# Binder contacts on a DUF3617 domain-containing protein

An isoleucine projects from a strand of the target, a DUF3617 domain-containing protein from Sphingomonas, and meets both the first strand and the helix of a 70-residue minibinder. All structures and binding changes here are computed predictions, not experimental observations.

Target sequence: MNTTFLGARSVALTIAAATAAASLPTAAAAQVAGWHGRYVWEEDVGRRGGTDPGDSIAAFITYRLQVGPNAGSTGCRLEGQGLQTNKRILCTITPQRGSAIVKFYGYGPDNMFDDGYRRGQTLFTLTRGPRGITTTLQALKPSNRATPRSGTLFRRAG

Starting binder: MRKSRKPLEGEYKQTFEHDGVFIDAFFTIESGKVSYYDENGKPKEVPPRIQRVIREQVDLFIEQYHREHQ

The predicted pose of the binder on its target:
């Protein structure tokens, strides 16, 4: 069984190598894919209701970030849900060495309030840390001024 | 900036906490009236103190919408 007689078979190995290379994603696509998923942040916007302590009620705003091919035309969608905060935002996401920069692209349909963002303005940055993802808010402002502008805000939910 | 006449009518969810208990209120706004339901769309009673907070916030929400979309 002598395979050395078959020098023409070197051509077959070359074909197999070319096929394997065609299956690899680009480095940029692989970095973005690592951020795909759904993220949730529940912001405590403070207490509401009567003057008695037993009557006060904390209200929350839910922020949902979706990243991936099903997150609108830009692959990034940010929604804020709660009374007086009803955001529908298309964003872009740019991976950057353990971080992802989320930038404003435009408002989606049914967005109710214009917050004055400009296209390309950085809304916030997600950073991988030892205990999960840390959010640093830039142009996106919390509804409650007491809310920290960085910390464990967005958490991966899927 | 955008001139939009999006209706205030629709389905809403707001999360609350009272006395350590978390409550998701699902409600609709139709012609300024608020109706409550559960997450499956069935009518549901909401505690009166939660309803008062929702009513106050809905009134502010409607005022802000008209102010920004006039």
């Amino acid at each position: 069984m002598n395979t050395t007689f078959l020098g023409a078979r070197s051509v077959a190995l070359t074909i197999a190598a070319a096929t394997a290379a065609a299956s690899l994603p680009t480095a940029a696509a692989a970095q973005v894919a690592g951020w795909h998923g759904r993220y949730v942040w529940e912001e405590d916007v403070g207490r509401r209701g009567g003057t008695d302590p037993g009557d006060s009620i904390a209200a929350f705003i839910t922020y949902r970030l979706q990243v991936g091919p099903n997150a609108g035309s830009t692959g990034c969608r940010l929604e804020g849900q709660g009374l007086q905060t009803n955001k529908r935002i298309l964003c872009t996401i740019t991976p950057q060495r353990g971080s992802a920069i989320v930038k404003f692209y435009g408002y989606g349909p049914d967005n109710m309030f214009d917050d004055g963002y400009r296209r390309g303005q950085t809304l916030f940055t997600l950073t991988r840390g030892p205990r999960g993802i840390t959010t640093t808010l830039q142009a996106l402002k919390p509804s409650n001024r007491a809310t920290p502008r960085s910390g464990t805000l967005f958490r991966r939910a899927g | 900036m955008r001139k939009s006449r999006k209706p205030l009518e629709g389905e809403y969810k707001q999360t609350f906490e009272h006395d350590g208990v978390f409550i998701d209120a699902f409600f609709t706004i139709e012609s300024g009236k608020v109706s409550y339901y559960d997450e499956n769309g069935k009518p549901k009673e909401v505690p009166p103190r939660i309803q008062r907070v929702i009513r106050e916030q809905v009134d502010l929400f409607i005022e802000q919408y008209h102010r920004e979309h006039q």

The binder's first strand pairs with the backbone of target A58 and F60. Its helix runs from that isoleucine, target I57, past target L83 to the target loop carrying M112 and F113. Each trial edits the best design so far and is compared with it. Residues belong to the binder unless marked as the target's.

## The paired strand and its neighbours

Problem 1. H18, on the first strand, touches target I57 and hydrogen-bonds to the backbone of target G54. Is H18F an upgrade?

Solution. Yes, a predicted upgrade, and it is carried forward. F18 stays against target I57 without the hydrogen bond. Elsewhere, I50 reaches target D55 and Q14 loses its bonds to the target backbone. A nonpolar ring probably suits the isoleucine better than polar histidine does.

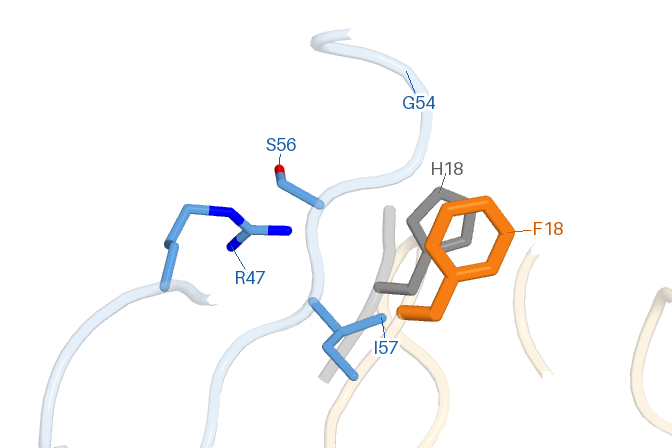
H18F beside target G54 and I57, with the old side chain gray, the new one orange and target residues blue. These views use one predicted model apiece and draw its polar contacts as dashes; a bond that most other predictions lack is treated as absent in the text.

Problem 2. F18 rests on target I57, while V53 in the helix touches target G49 and I57. What does F18L/V53E do to the interaction?

Solution. It loosens the modelled interaction and is dropped. L18 touches target G54 and I57, but E53 keeps only target G49. A charge beside this nonpolar patch may be costly, though the smaller residue at 18 could also be responsible.

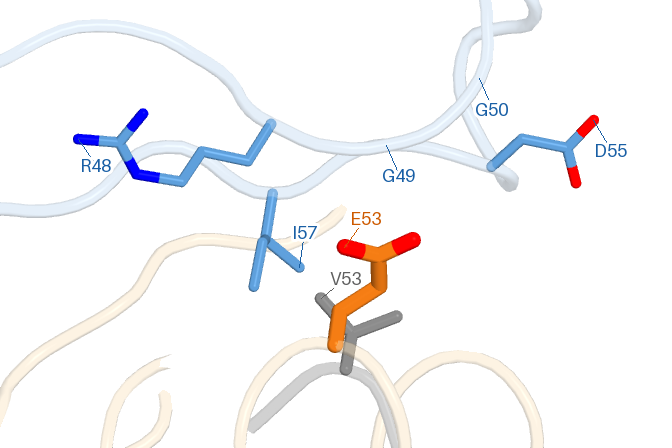
V53E with target R48, G49 and I57.

Problem 3. E17 pairs with the backbone of target A58, touches target F60 and forms a salt bridge with target R47. Is E17I predicted to strengthen or weaken binding?

Solution. Neither; predicted binding stays about the same, and E17 remains. I17 loses the salt bridge but keeps the other contacts, suggesting that the bridge is dispensable in this design.

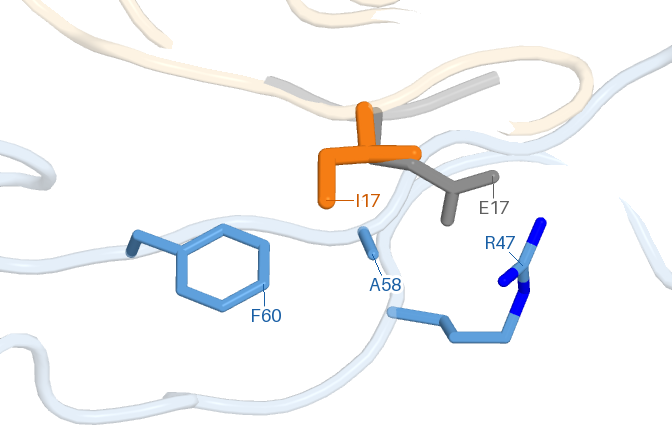
E17I with target R47, A58 and F60.

## Both ends of the helix and the strand alongside

Problem 4. H69, at the helix's far end, lies against target M112. Is H69R likely to hurt the interaction?

Solution. No, it is predicted to help, and R69 is kept. The arginine has no consistent target contact in this model, so the contacts leave the gain unexplained.

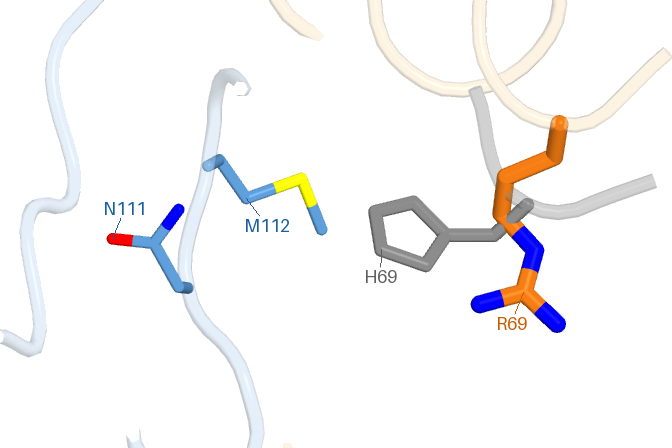
H69R near target N111 and M112.

Problem 5. On the strand, F16 sits among target I57, A59 and L83. Early in the helix, R49 forms a salt bridge with target D55. Does F16I/R49E qualify as an improvement?

Solution. It doesn't; predicted binding falls sharply, and the pair is discarded. I16 reaches only target I57, which F18 no longer touches. E49 lies against target D55 without the bridge. Lost nonpolar packing and repulsion between acids are both plausible causes, and this trial cannot separate them.

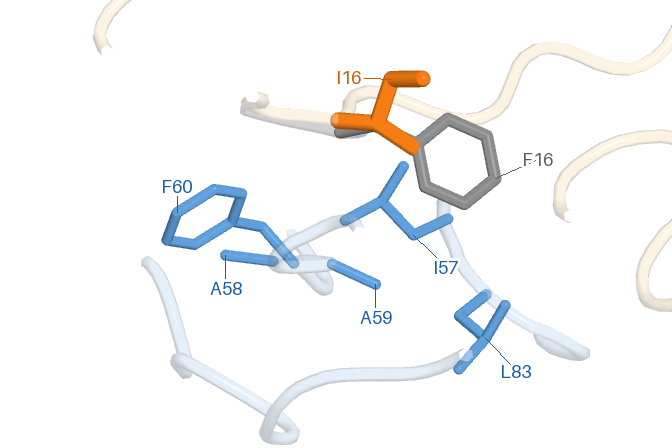
F16I among target I57, A59 and L83.

Problem 6. E17 now pairs with target A58 and leans on target F60. Is E17D an upgrade?

Solution. No, a predicted downgrade, so E17 stays. D17 keeps both contacts, which therefore offer no explanation. Aspartate generally favors strands less than glutamate does, and that may matter here.

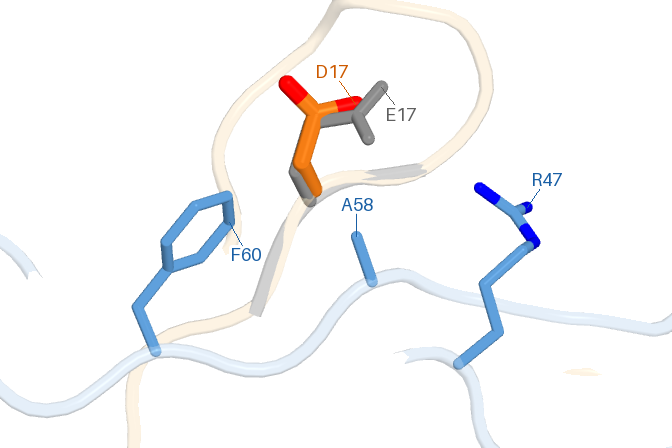
E17D with target R47, A58 and F60.

Problem 7. From the helix, V53 touches target G49 and I57. What does V53F do to the interaction?

Solution. It loosens the predicted interaction, and valine remains. F53 touches target R48 and I57, but F18 loses target I57, I50 loses target D55 and Q57 loses target R48. The bulky ring may be pushing its neighbours out of place.

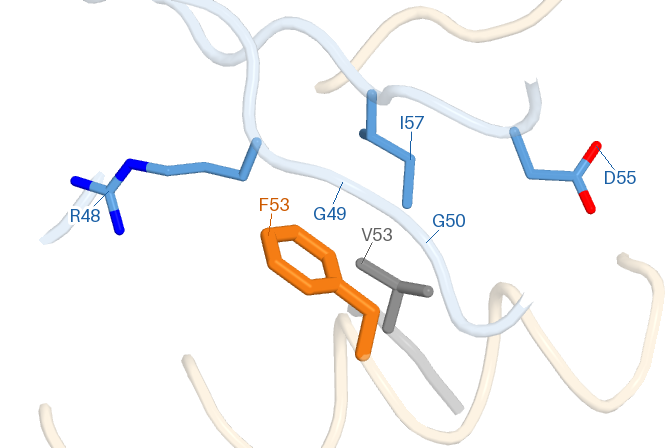
V53F with target R48, G49 and I57.

Problem 8. R49 lies against target D55 in a salt bridge. Is R49H predicted to strengthen or weaken binding?

Solution. Neither; computed binding is about level, and R49 stays. H49 still touches target D55 and trades the bridge for a hydrogen bond to the backbone of target G54. One polar contact may compensate for the other.

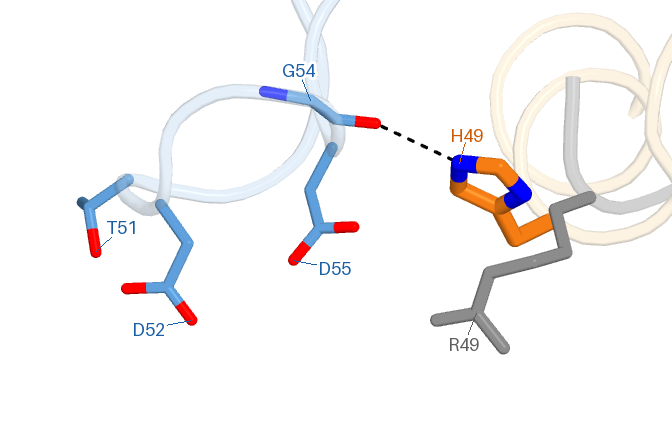
R49H beside target G54 and D55.

## Around target L83, F113 and F60

Problem 9. Q14, on the first strand, rests against target G82 and L83. Is Q14R likely to hurt the interaction?

Solution. Yes, it is predicted to hurt, and it is set aside. R14 keeps those contacts and adds hydrogen bonds to the backbone of target L83 and T85. However, Y12 loses target M112 and F61 loses target F113. The new bonds may not repay the lost nonpolar packing.

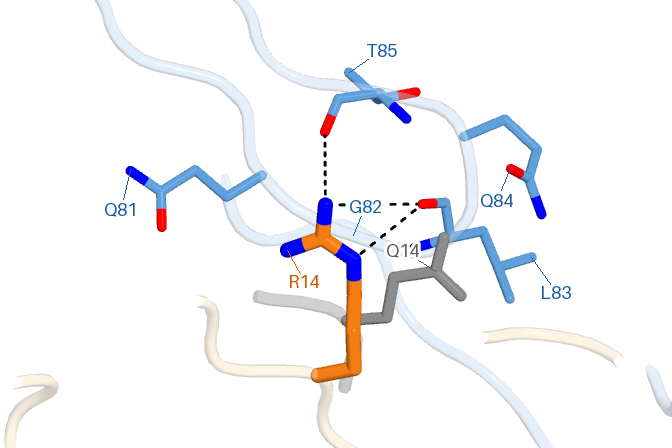
Q14R with target G82, L83 and T85.

Problem 10. Q14 touches target G82 and L83, and Q64, late in the helix, touches target F113. Does Q14M/Q64R qualify as an improvement?

Solution. It qualifies; predicted binding rises, and both edits are carried forward. Each new residue keeps its predecessor's partners, while I54 gains target I57, and F18 and R49 reach target G54. Methionine may suit the nonpolar leucine, and arginine can lie along an aromatic ring, but neither edit can be credited alone.

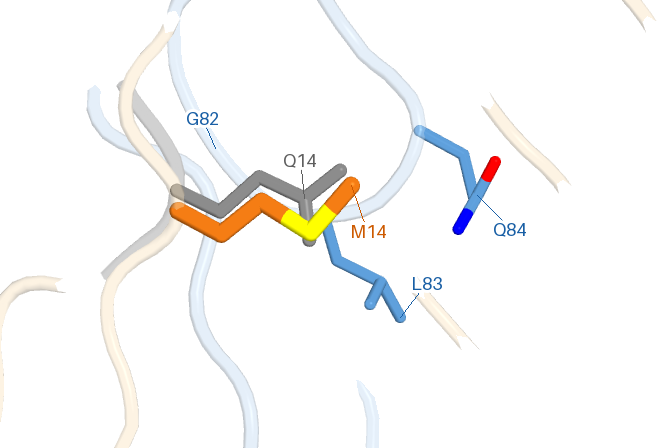
Q14M with target G82, L83 and Q84.

Problem 11. F22, on the second strand, touches target F60, and I54 in the helix touches target I57. Is F22Y/I54F an upgrade?

Solution. No, a large predicted downgrade, and neither edit is kept. Y22 retains target F60 and hydrogen-bonds to target E42, but F54 finds no lasting target contact. The packing of T15 on target F60 and of F16 on target A59 also disappears. A ring at 54 may disturb the fit, though the new hydroxyl at 22 could contribute.

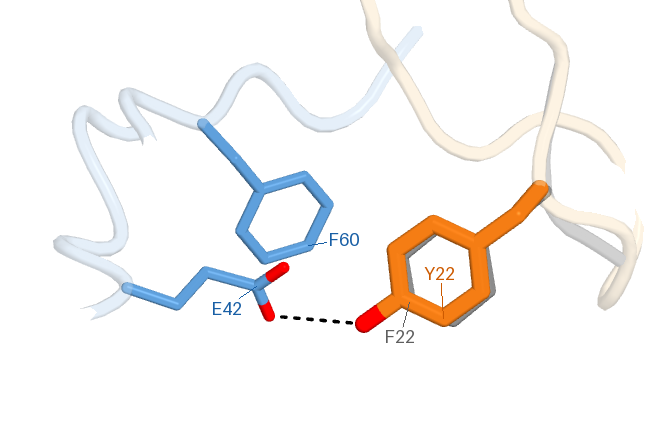
F22Y beside target E42 and F60.

Problem 12. Binder R64 lies against target F113. What does R64K do to the interaction?

Solution. Nothing notable; the modelled interaction holds, and arginine stays. K64 also touches target F113, although Q57 loses a hydrogen bond to target Q84. Either long, positive side chain seems able to serve beside the ring.

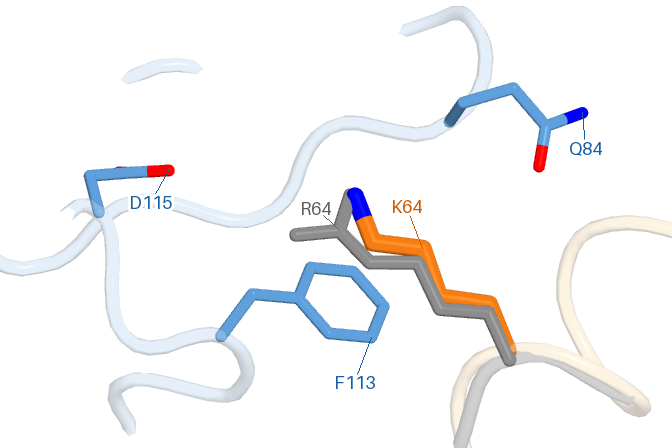
Binder edit R64K with target Q84, F113 and D115.

## The strand pairing and the helix tips

Problem 13. E17 pairs with the backbone of target A58 and touches target F60. Is E17M predicted to strengthen or weaken binding?

Solution. Neither; predicted binding hardly moves, so E17 remains. M17 preserves both contacts, which suggests that a long, flexible side chain can work here without a charge.

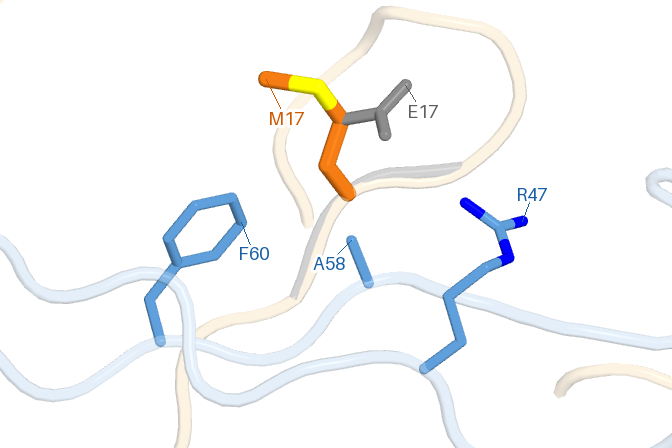
E17M with target R47, A58 and F60.

Problem 14. F16 contacts target I57, A59 and L83, while E17 contacts target A58 and F60. Is F16V/E17I likely to hurt the interaction?

Solution. Yes, the predicted loss is large, and the pair is dropped. V16 touches only target I57. I17 meets target R47 and pairs with target S56 instead of A58, while T15 loses its backbone bond to target F60. The strand appears to slip, perhaps because valine cannot anchor it as the ring does, though both edits may contribute.

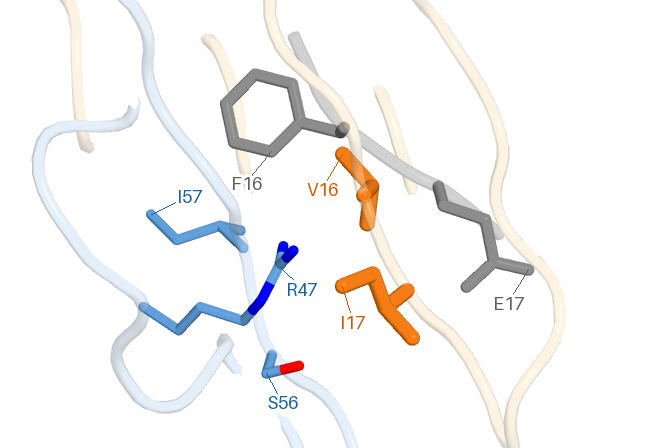
F16V/E17I near target R47, S56 and I57, with the old binder laid onto the new pose.

Problem 15. E17 again starts paired with target A58 and against target F60. Does E17I alone qualify as an improvement on the best design so far?

Solution. It doesn't; predicted binding goes down, and E17 stays. I17 keeps both contacts, but T15 and F22 stop packing against target F60. Those losses also occur in trial 3, where the edit is neutral, so they do not explain the difference. The effect seems to depend on the rest of the binder. The steeper fall in trial 14 points to an added cost from F16V.

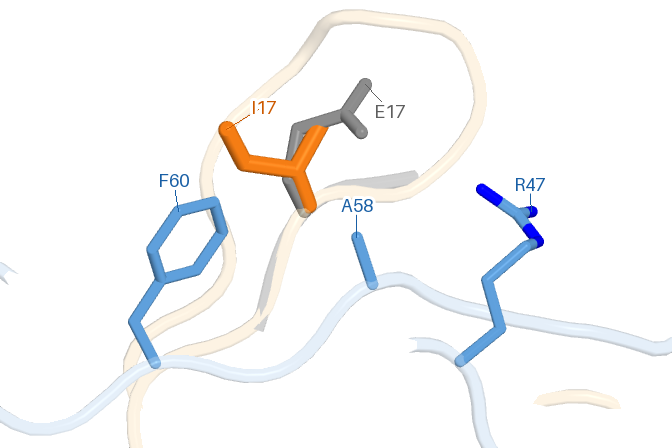
E17I beside target R47, A58 and F60.

Problem 16. P48, at the start of the helix, has no regular target partner, while R69 now hydrogen-bonds to the backbone of target M112. Is P48E/R69H an upgrade?

Solution. No, more of a predicted sidegrade, and it is not adopted. E48 also lacks a partner, and H69 keeps the bond while resting against target M112. Histidine seems adequate here despite trial 4, although an offsetting effect of P48E cannot be excluded.

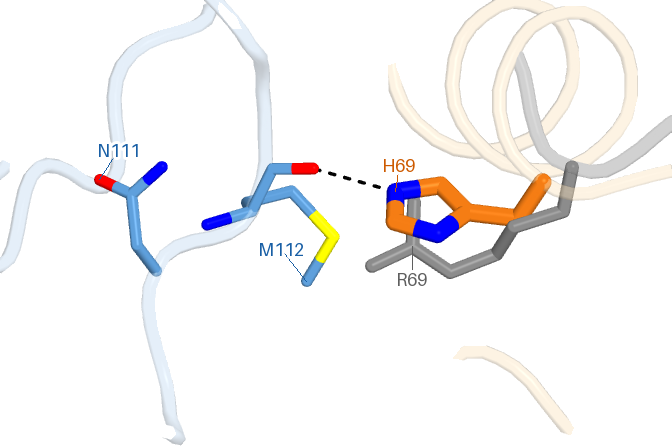
R69H near target N111 and M112.

Problem 17. T15 pairs with the backbone of target F60 and also packs against that residue. What does T15Y do to the interaction?

Solution. Little; the predicted interaction holds, and T15 remains. Y15 touches target F60 and G82 and hydrogen-bonds to target E42 and T62, but loses its backbone pairing. The gains and losses may roughly cancel.

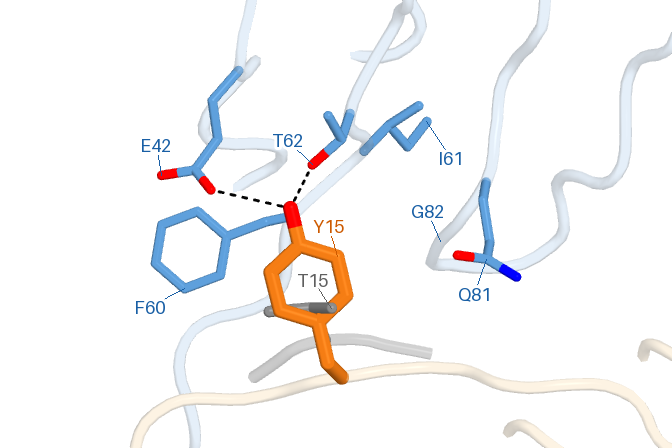
T15Y with target E42, F60, T62 and G82.

## The whole interface

The best design overall comes from trial 10 and carries Q14M/H18F/Q64R/H69R. It is predicted to bind far better than the start, and its interface is modelled with confidence.

Final binder: MRKSRKPLEGEYKMTFEFDGVFIDAFFTIESGKVSYYDENGKPKEVPPRIQRVIREQVDLFIERYHRERQ

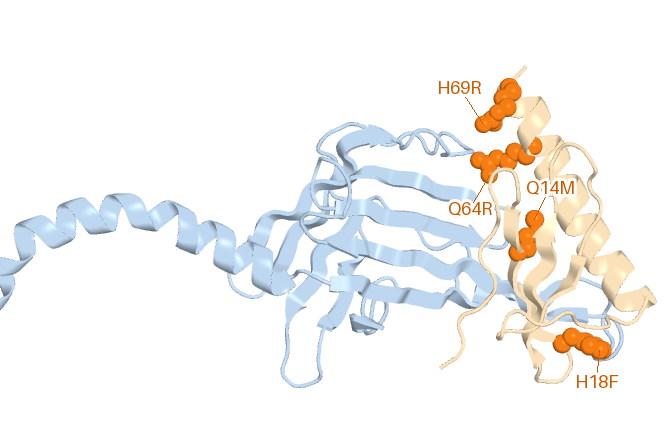
The final complex, with the target pale blue, the binder pale orange and side chains that differ from the start as orange spheres.

## What this target wants from a binder

The predictions favor a strand paired with target F60 and A58 through positions 15 and 17, with nonpolar side chains covering target I57 and L83. Phenylalanine at 16 spans both of those residues, and phenylalanine does better than histidine at 18. From the helix, I50, V53 and I54 complete the cover over target I57, while F61 meets target M112 and F113.

Methionine at 14 is favored in combination with arginine at 64, where lysine does about as well. Position 49 accepts arginine or histidine beside target D55, and position 17 accepts the long side chains of glutamate or methionine. Arginine at 69 helps when introduced, but its advantage in later designs is uncertain.

The predictions argue against shrinking F16, and against arginine at 14, phenylalanine at 53 and aspartate at 17, where isoleucine is also neutral at best. Acids at 49 or 53 and a ring at 54 are suspect, though each is tried only alongside another edit. Across these models, extra hydrogen bonds bring no gain when they come with lost nonpolar packing or backbone pairing.